The target is the bacterial large ribosomal subunit protein uL22: MEAQATAKYLRISPSKLMQVIPLIKGKRGDVAENILQMTQKKASYLIHKTLASCFANLRMRSPLSELKDIRIKNIMVGPGPTMKRTIPISRGRANRILKRTAHLTVLIEKV

The starting binder is a nanobody of 113 residues: DVQLVESGGGLVQPGGSLRLSCAASESISGIKLLAWYRQGPGEQRELVAVIIGDDETKYADSVKGRFTISRDNAKNMVYLLMSNLRPEDTAVYYCNRESGPPWGQGTQVTVSS

Predicted complex (target, then binder):
């Protein structure tokens, strides 16, 4: 039994999400949660919330499932739209900055 | 470690409303998944409602449109507002989190005419 969840348009660069994935991919769900809680990064928070949504989807079909009963099968990151912002830098001039977004998919399976 | 204590159950007539409360022994602000379950006489425990983070909710089809889960991080409380109650909603209601047990004693809801 598998479940997935996708969070789109996350205000984070894909590369920052990619830094966290190796810490939890393939791990048992309770181990992954502990790692995400101890890692104080925006990426860890976003992955943890998406994992919680994914696990909620599993529990709708298997109500008594626990995090120890599941494994992180895959985590996929895709680039989202890049937002272009103009900020003032001096009188009559502005700078253009890029704000990247990402799409995050978490896939879990019962073991 | 976090202990969850259910309250607010009682006897109510069909069509009535009731709000269940779940008090946590410590802060819930870091908990990503909180849920209400129920177990009717001779039945297995079933998932009723889930809140994910602060605002994402999911409901069992049997209660969708009638029940509302919410959380108050400042008060360390989870709520289940039940409306338009039916006899089949009669059960012991439990709240729980993503890490599983322990289960509390629950709170009995009885809908009877």
């Amino acid at each position: 039994m598998e479940a997935q969840a996708t969070a789109k348009y996350l205000r984070i660069s894909p590369s920052k999400l990619m830094q966290v994935i190796p810490l939890i991919k393939g791990k048992r769900g309770d181990v992954a949660e502990n790692i995400l809680q101890m890692t104080q990064k925006k990426a860890s928070y976003l992955i943890h919330k998406t994992l919680a949504s994914c696990f909620a989807n599993l529990r709708m079909r298997s109500p008594l499932s626990e995090l120890k009963d599941i494994r992180i099968k895959n985590i996929m990151v895709g680039p989202g739209p890049t937002m272009k912002r103009t900020i003032p830098i001096s009188r009559g001039r502005a700078n253009r900055i890029l704000k990247r977004t990402a799409h995050l998919t978490v896939l879990i399976e019962k073991v | 470690d976090v202990q969850l204590v259910e309250s607010g159950g009682g006897l109510v007539q069909p069509g009535g409303s009731l709000r269940l409360s779940c008090a946590a022994s410590e802060s819930i602000s870091g908990i990503k998944l909180l849920a209400w379950y129920r177990q009717g006489p001779g039945e297995q425990r079933e998932l009723v409602a889930v809140i994910i983070g602060d605002d994402e909710t999911k409901y069992a089809d049997s209660v969708k449109g009638r029940f509302t889960i919410s959380r108050d991080n400042a008060k360390n409380m989870v709520y289940l507002l039940m409306s338009n109650l039916r006899p089949e909603d009669t059960a012991v209601y439990y709240c729980n989190r993503e890490s599983g047990p322990p289960w509390g004693q629950g709170t009995q809801v009885t809908v009877s005419s």

The site is a largely helical face of the target, running from Tyr45 to Met60 and joined by Glu33 and the loop from Pro63 to Leu67. The nanobody meets it with all three complementarity-determining regions (CDRs) and part of its framework. Residues are numbered sequentially along each chain, without an antibody numbering scheme. All structures and outcomes here come from computational prediction rather than experiment. Each step modifies the current lead, the best design up to that point.

## Step 1: I52F and G53Q

In CDR2, Ile52 rests against target Ala52, Ser53 and Ala56, while Gly53 grazes target Lys49. The pair of changes is predicted to be strongly unfavorable and is discarded. The variant has no reliable binding pose. Added bulk may crowd the helix, but either change could be responsible.

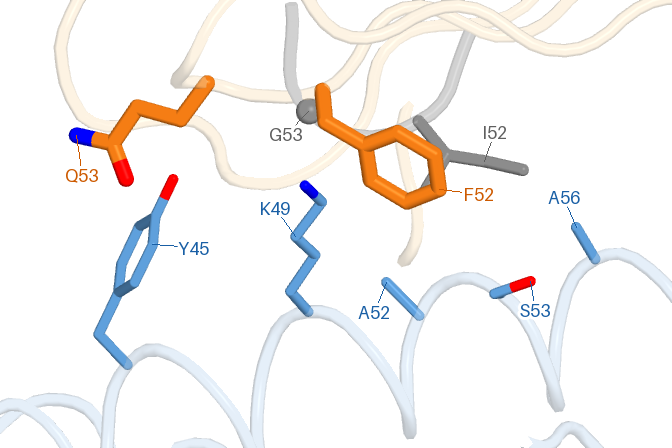
I52F and G53Q near target Tyr45, Lys49, Ala52, Ser53 and Ala56, with old side chains gray, new ones orange and target residues blue. Dashes in these pictures mark polar contacts in a single prediction; a bond that most other predictions lack is treated as absent in the text.

## Step 2: K32P

Lys32 of CDR1 lies against target Tyr45 and His48. For K32P, the model expects binding to fall, so lysine stays. Proline touches target His48, Lys49 and Ala52 but gives up Tyr45, which may account for the loss.

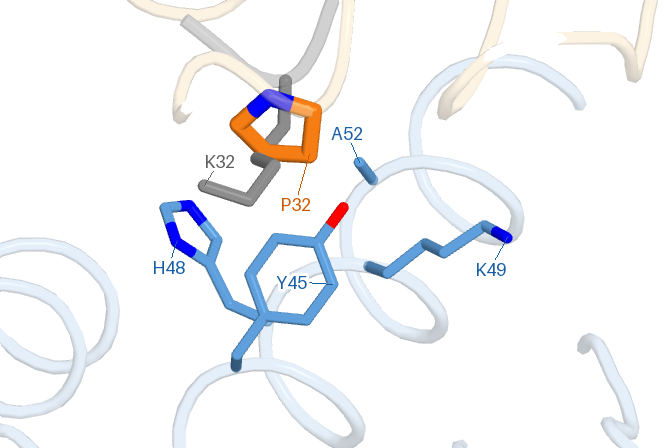
K32P beside target Tyr45, His48, Lys49 and Ala52.

## Step 3: R97K and P101A

In CDR3, the backbone of Arg97 hydrogen-bonds to target Arg59, and Pro101 contacts target Glu66. For predicted binding, the pair is beneficial, and both changes enter the current lead. Lys97 keeps the backbone bond, while Ala101 makes no lasting contact. These contacts do not explain the gain.

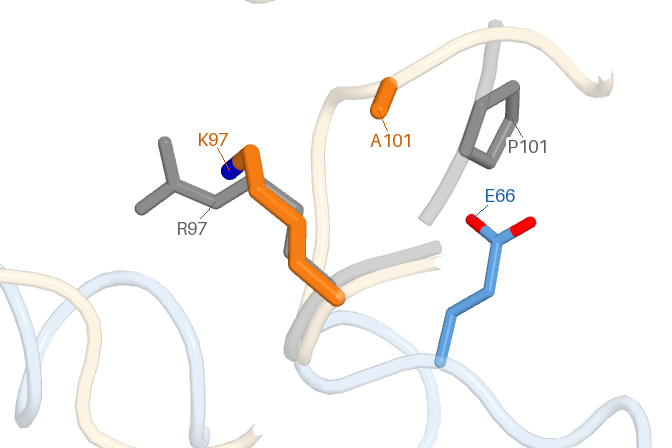
R97K and P101A, shown with target Glu66.

## Step 4: L33Y

Leu33 of CDR1 covers target Ala52, Phe55 and Ala56. The L33Y variant is predicted to outperform the current lead and replaces it. Tyrosine covers the same hydrophobic patch and adds a hydrogen bond to target Arg59, so a ring with a polar tip probably suits this surface.

Nearby, binder Ile52 trades target Ala56 for Lys49, and binder Lys58 gains a hydrogen bond to target Ser53. Binder Tyr37 stops packing against target Pro63, and binder Lys97 loses its backbone bond.

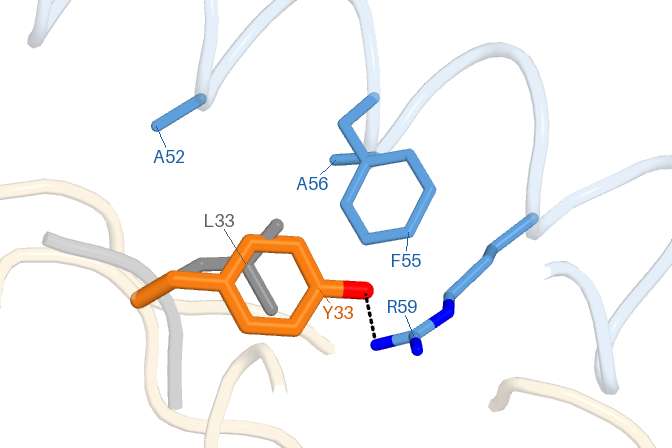
L33Y against target Ala52, Phe55, Ala56 and Arg59.

## Step 5: K97A and S99D

Binder Lys97 only brushes target Arg59, and Ser99 lightly touches target Glu33, Glu66 and Leu67. The two changes are expected to lower affinity sharply and are dropped. Neither new residue holds a contact, and binder Tyr33 and the Glu98 backbone both lose their hydrogen bonds to target Arg59. Removing a positive charge and adding a negative one near two target glutamates may push CDR3 out of place.

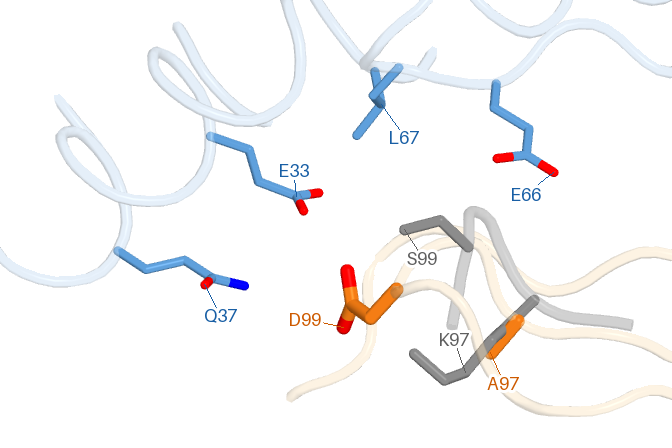
K97A and S99D near target Glu33, Gln37, Glu66 and Leu67.

## Step 6: I52S and S99N

Binder Ile52 now sits against target Lys49, Ala52 and Ser53, while Ser99 skirts target Glu33, Glu66 and Leu67. The prediction for this pair is strongly unfavorable, and the current lead stands. No dependable pose emerges. Serine would remove much of isoleucine's hydrophobic surface, although S99N may also contribute.

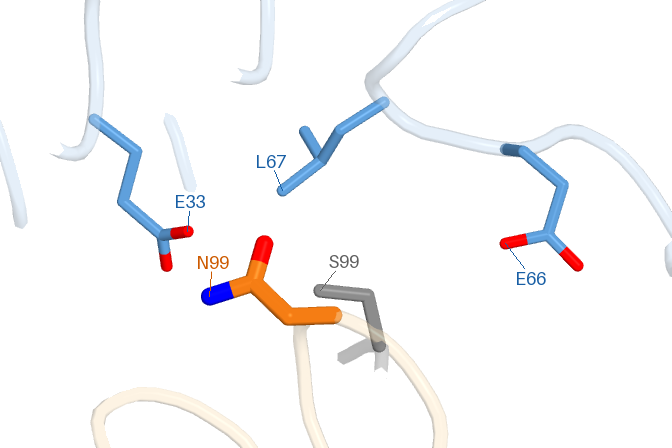
S99N laid onto the earlier design's pose, near target Glu33, Glu66 and Leu67.

## Step 7: I52L

Here binder Ile52, which touches target Lys49, Ala52 and Ser53, changes alone. For I52L, the model expects binding to fall steeply, so isoleucine remains. The variant cannot be placed confidently on the target. Leucine has the same size and similar hydrophobicity but branches one carbon farther from the backbone, which suggests that shape matters here.

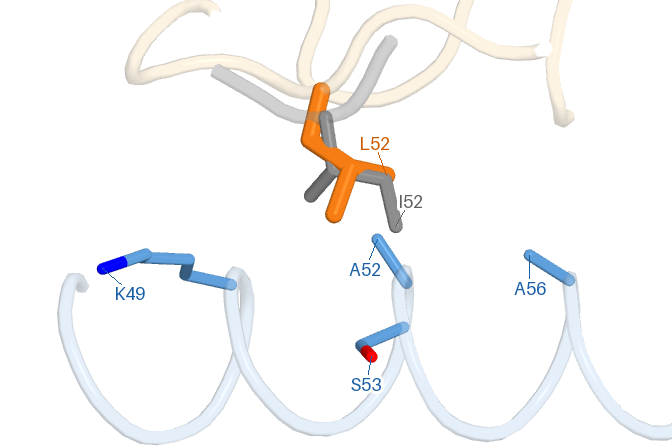
I52L beside target Lys49, Ala52, Ser53 and Ala56.

## Step 8: I31T and Y33L

In CDR1, Ile31 has no persistent target contact, whereas Tyr33 covers target Ala52, Phe55 and Ala56 and hydrogen-bonds to Arg59. For predicted binding, the pair is harmful, and neither change is kept. Leu33 retains the packing without the hydrogen bond, and Thr31 makes no stable contact. Binder Lys58 loses contacts with target Ser53, Ala56 and Asn57, although binder Tyr37 and Ile52 regain target Pro63 and Ala56, respectively. The result agrees with step 4, but an effect of I31T cannot be excluded.

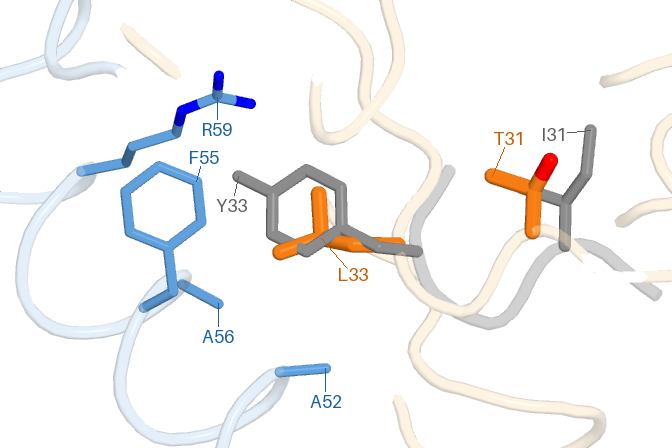
I31T and Y33L, shown with target Ala52, Phe55, Ala56 and Arg59.

## Step 9: Y33K

Lysine now replaces binder Tyr33, the ring that spans target Ala52, Phe55 and Ala56 and reaches Arg59. The variant is predicted to perform far worse than the current lead and is set aside. It yields no reliable pose, plausibly because burying a charge against a hydrophobic patch is costly.

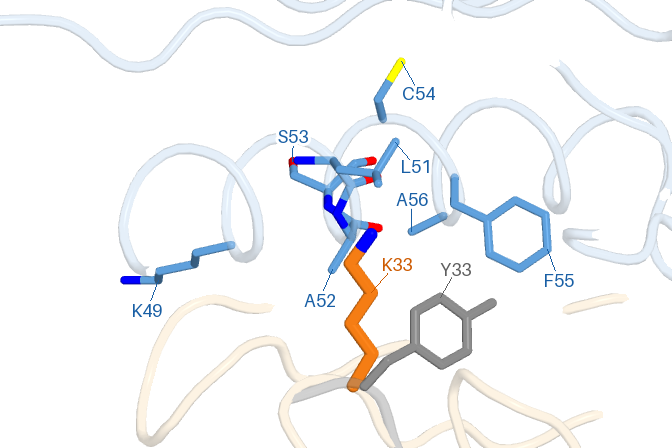
Y33K laid onto the earlier design's pose, near target residues including Ala52, Phe55 and Ala56.

## Step 10: K32P and E56R

Binder Lys32 contacts target Tyr45 and His48, and Glu56 of CDR2 hydrogen-bonds to target Ser53. Together the changes are expected to lower affinity greatly, and both are rejected. The model finds no convincing placement. Arginine may be repelled by target Lys49, the salt-bridge partner of binder Glu56 in the starting design, adding to the cost of proline seen in step 2.

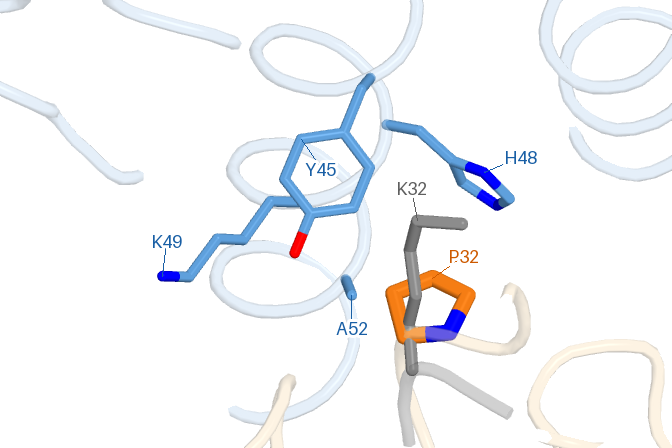
K32P near target Tyr45, His48, Lys49 and Ala52.

## Step 11: G53F

Gly53 of CDR2 has no side chain and no consistent target contact. G53F is predicted to be favorable and joins the current lead. The new ring lies against target Tyr45, His48 and Lys49. Binder Lys32 loses target Tyr45, and binder Tyr33 loses target Ala52 and its hydrogen bond to Arg59. The added aromatic packing apparently outweighs these losses.

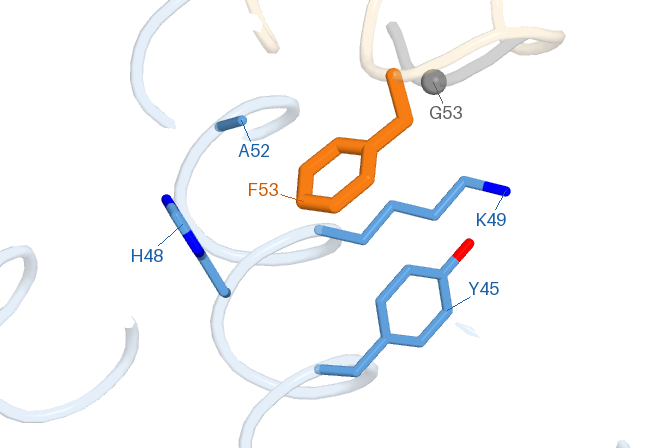
G53F beside target Tyr45, His48, Lys49 and Ala52.

## Step 12: K32P and A101S

Binder Lys32 now only grazes target Gln37 and His48, and Ala101 holds no target contact. For this pair, the model expects binding to stay about level, so the current lead is unchanged. Pro32 rests on target His48, Ser101 finds no steady partner, and binder Glu98 gains packing against target Glu33. Proline may be tolerated now because binder Phe53 has taken over target Tyr45.

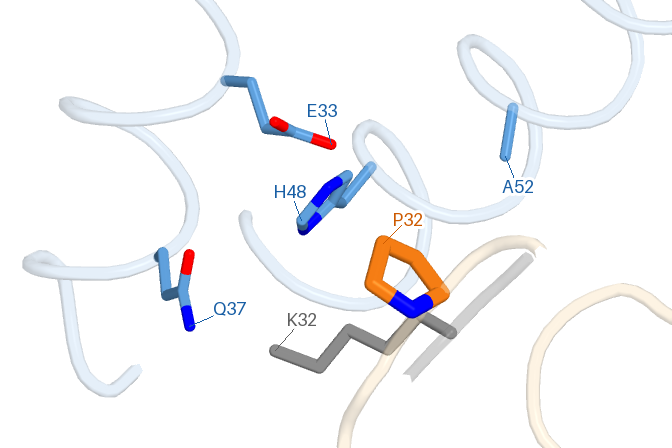
K32P near target Glu33, Gln37, His48 and Ala52.

## Step 13: K32P and K97R

Both binder lysines make only glancing contacts, Lys32 with target Gln37 and His48, and Lys97 with target Arg59. For predicted binding, the pair is beneficial, and both changes are carried forward. Pro32 meets target His48, while Arg97 still only brushes Arg59. Binder Glu98 and Ser99 gain packing against target Glu33 and Leu67, respectively. CDR3 may therefore be better seated, though neither change can take the credit alone.

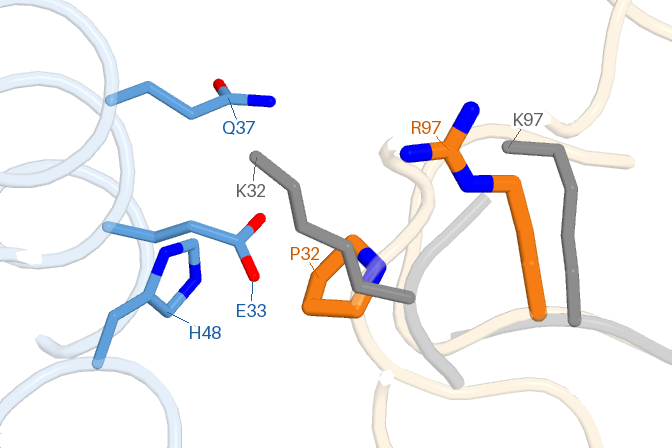
K32P and K97R, shown with target Glu33, Gln37 and His48.

## Step 14: E98D

Glu98 of CDR3 lies against target Phe55, Leu67 and the like-charged Glu33, and its backbone hydrogen-bonds to Arg59. The E98D variant is predicted to perform worse than the current lead and is not kept. Aspartate retains the backbone bond and the nearby like charge but loses the packing, probably because it is one methylene shorter. Binder Ser99 also loses target Leu67, although binder Arg97 gains a backbone bond to Arg59.

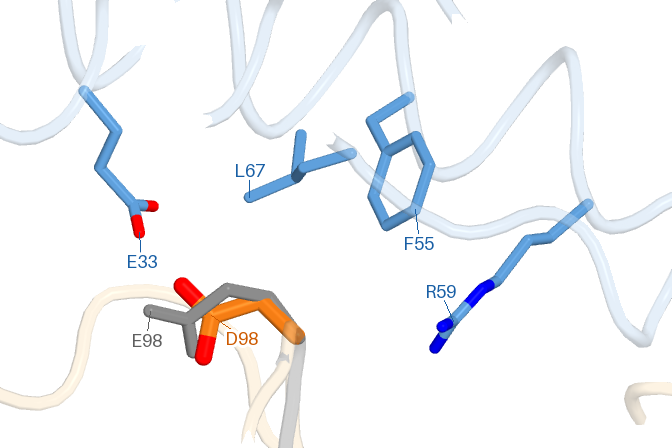
E98D among target Glu33, Phe55, Arg59 and Leu67.

## Step 15: Y33F and K58Y

Binder Tyr33 covers target Phe55 and Ala56. Lys58 of CDR2 hydrogen-bonds to target Ser53 and Asn57 and lies along Ser53 and Ala56. The two changes are expected to lower affinity sharply and are discarded. No trustworthy pose remains. Tyr33 has already lost its hydrogen bond to the target, so replacing lysine's polar contacts with a bulky ring seems the likelier cause, but the pair does not separate the effects.

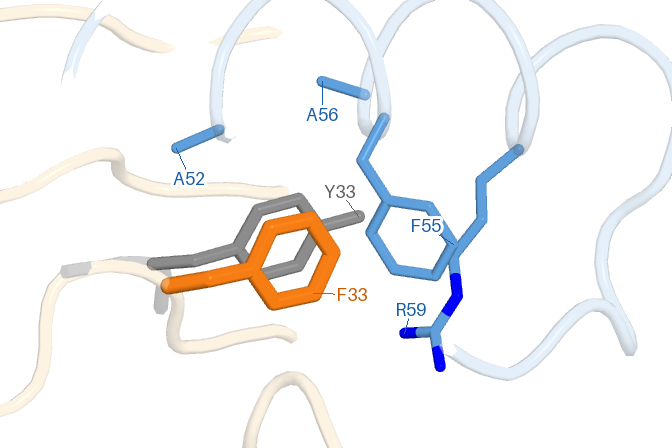
Y33F beside target Ala52, Phe55, Ala56 and Arg59.

## Step 16: E98G

This change removes the binder side chain that contacts target Glu33, Phe55 and Leu67. The prediction is strongly unfavorable, and Glu98 stays. Glycine keeps only the backbone bond to target Arg59. Binder Ser99 loses target Leu67, while binder Tyr37 gains target Pro63. Taken with E98D, this suggests that glutamate's packing is worth more than relief from charge repulsion. Glycine may also loosen the loop.

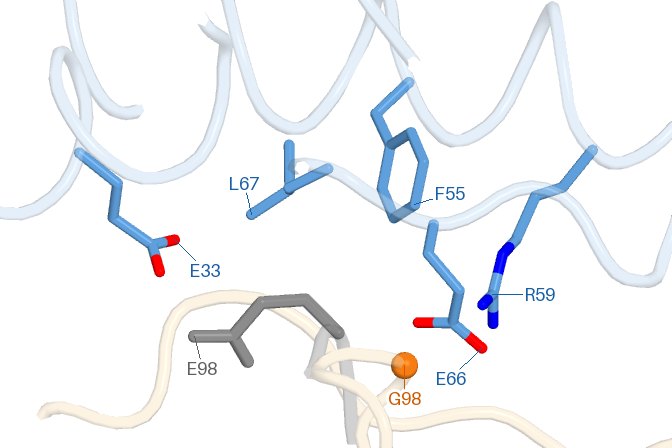
E98G near target Glu33, Phe55, Arg59, Glu66 and Leu67.

## The final design

The best design is the lead from step 13: DVQLVESGGGLVQPGGSLRLSCAASESISGIPYLAWYRQGPGEQRELVAVIIFDDETKYADSVKGRFTISRDNAKNMVYLLMSNLRPEDTAVYYCNRESGAPWGQGTQVTVSS

It carries K32P, L33Y, G53F and P101A, with position 97 back at arginine. It is predicted to bind far better than the starting design, and its interface is modelled with confidence.

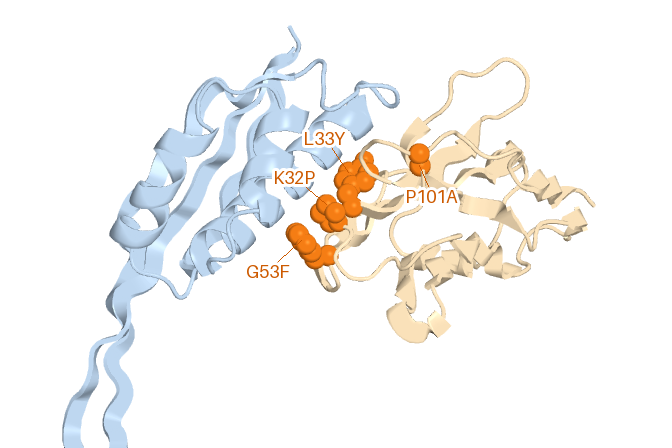
The final complex, with the target pale blue, the binder pale orange and side chains that differ from the start shown as orange spheres.

Against this target, the predictions favor close-fitting side chains along the helix. Binder position 33 prefers tyrosine to leucine or lysine over target Phe55 and Ala56, and position 53 benefits from phenylalanine against target Tyr45, His48 and Lys49. Position 52 favors isoleucine, with even leucine a poor substitute. Proline at position 32 appears acceptable once Phe53 is present. In CDR3, position 98 favors the reach of glutamate to target Phe55 and Leu67, despite the like charge nearby.

Polar contacts border this packing in the final model. Binder Asp55 forms a salt bridge with target Lys49, binder Glu56 hydrogen-bonds to target Ser53, and binder Lys58 bonds to target Ser53 and Asn57. From the framework, Tyr37 hydrogen-bonds to target Arg59, and Leu47 rests against target Arg59 and Met60. None of these binder residues is tested alone.

The predictions argue against reshaping binder position 52, placing lysine at 33 or shortening 98. On the weaker evidence of paired changes, they also discourage reversing the charge at 56, putting a ring at 58 or making CDR3 more negative beside the target's glutamates.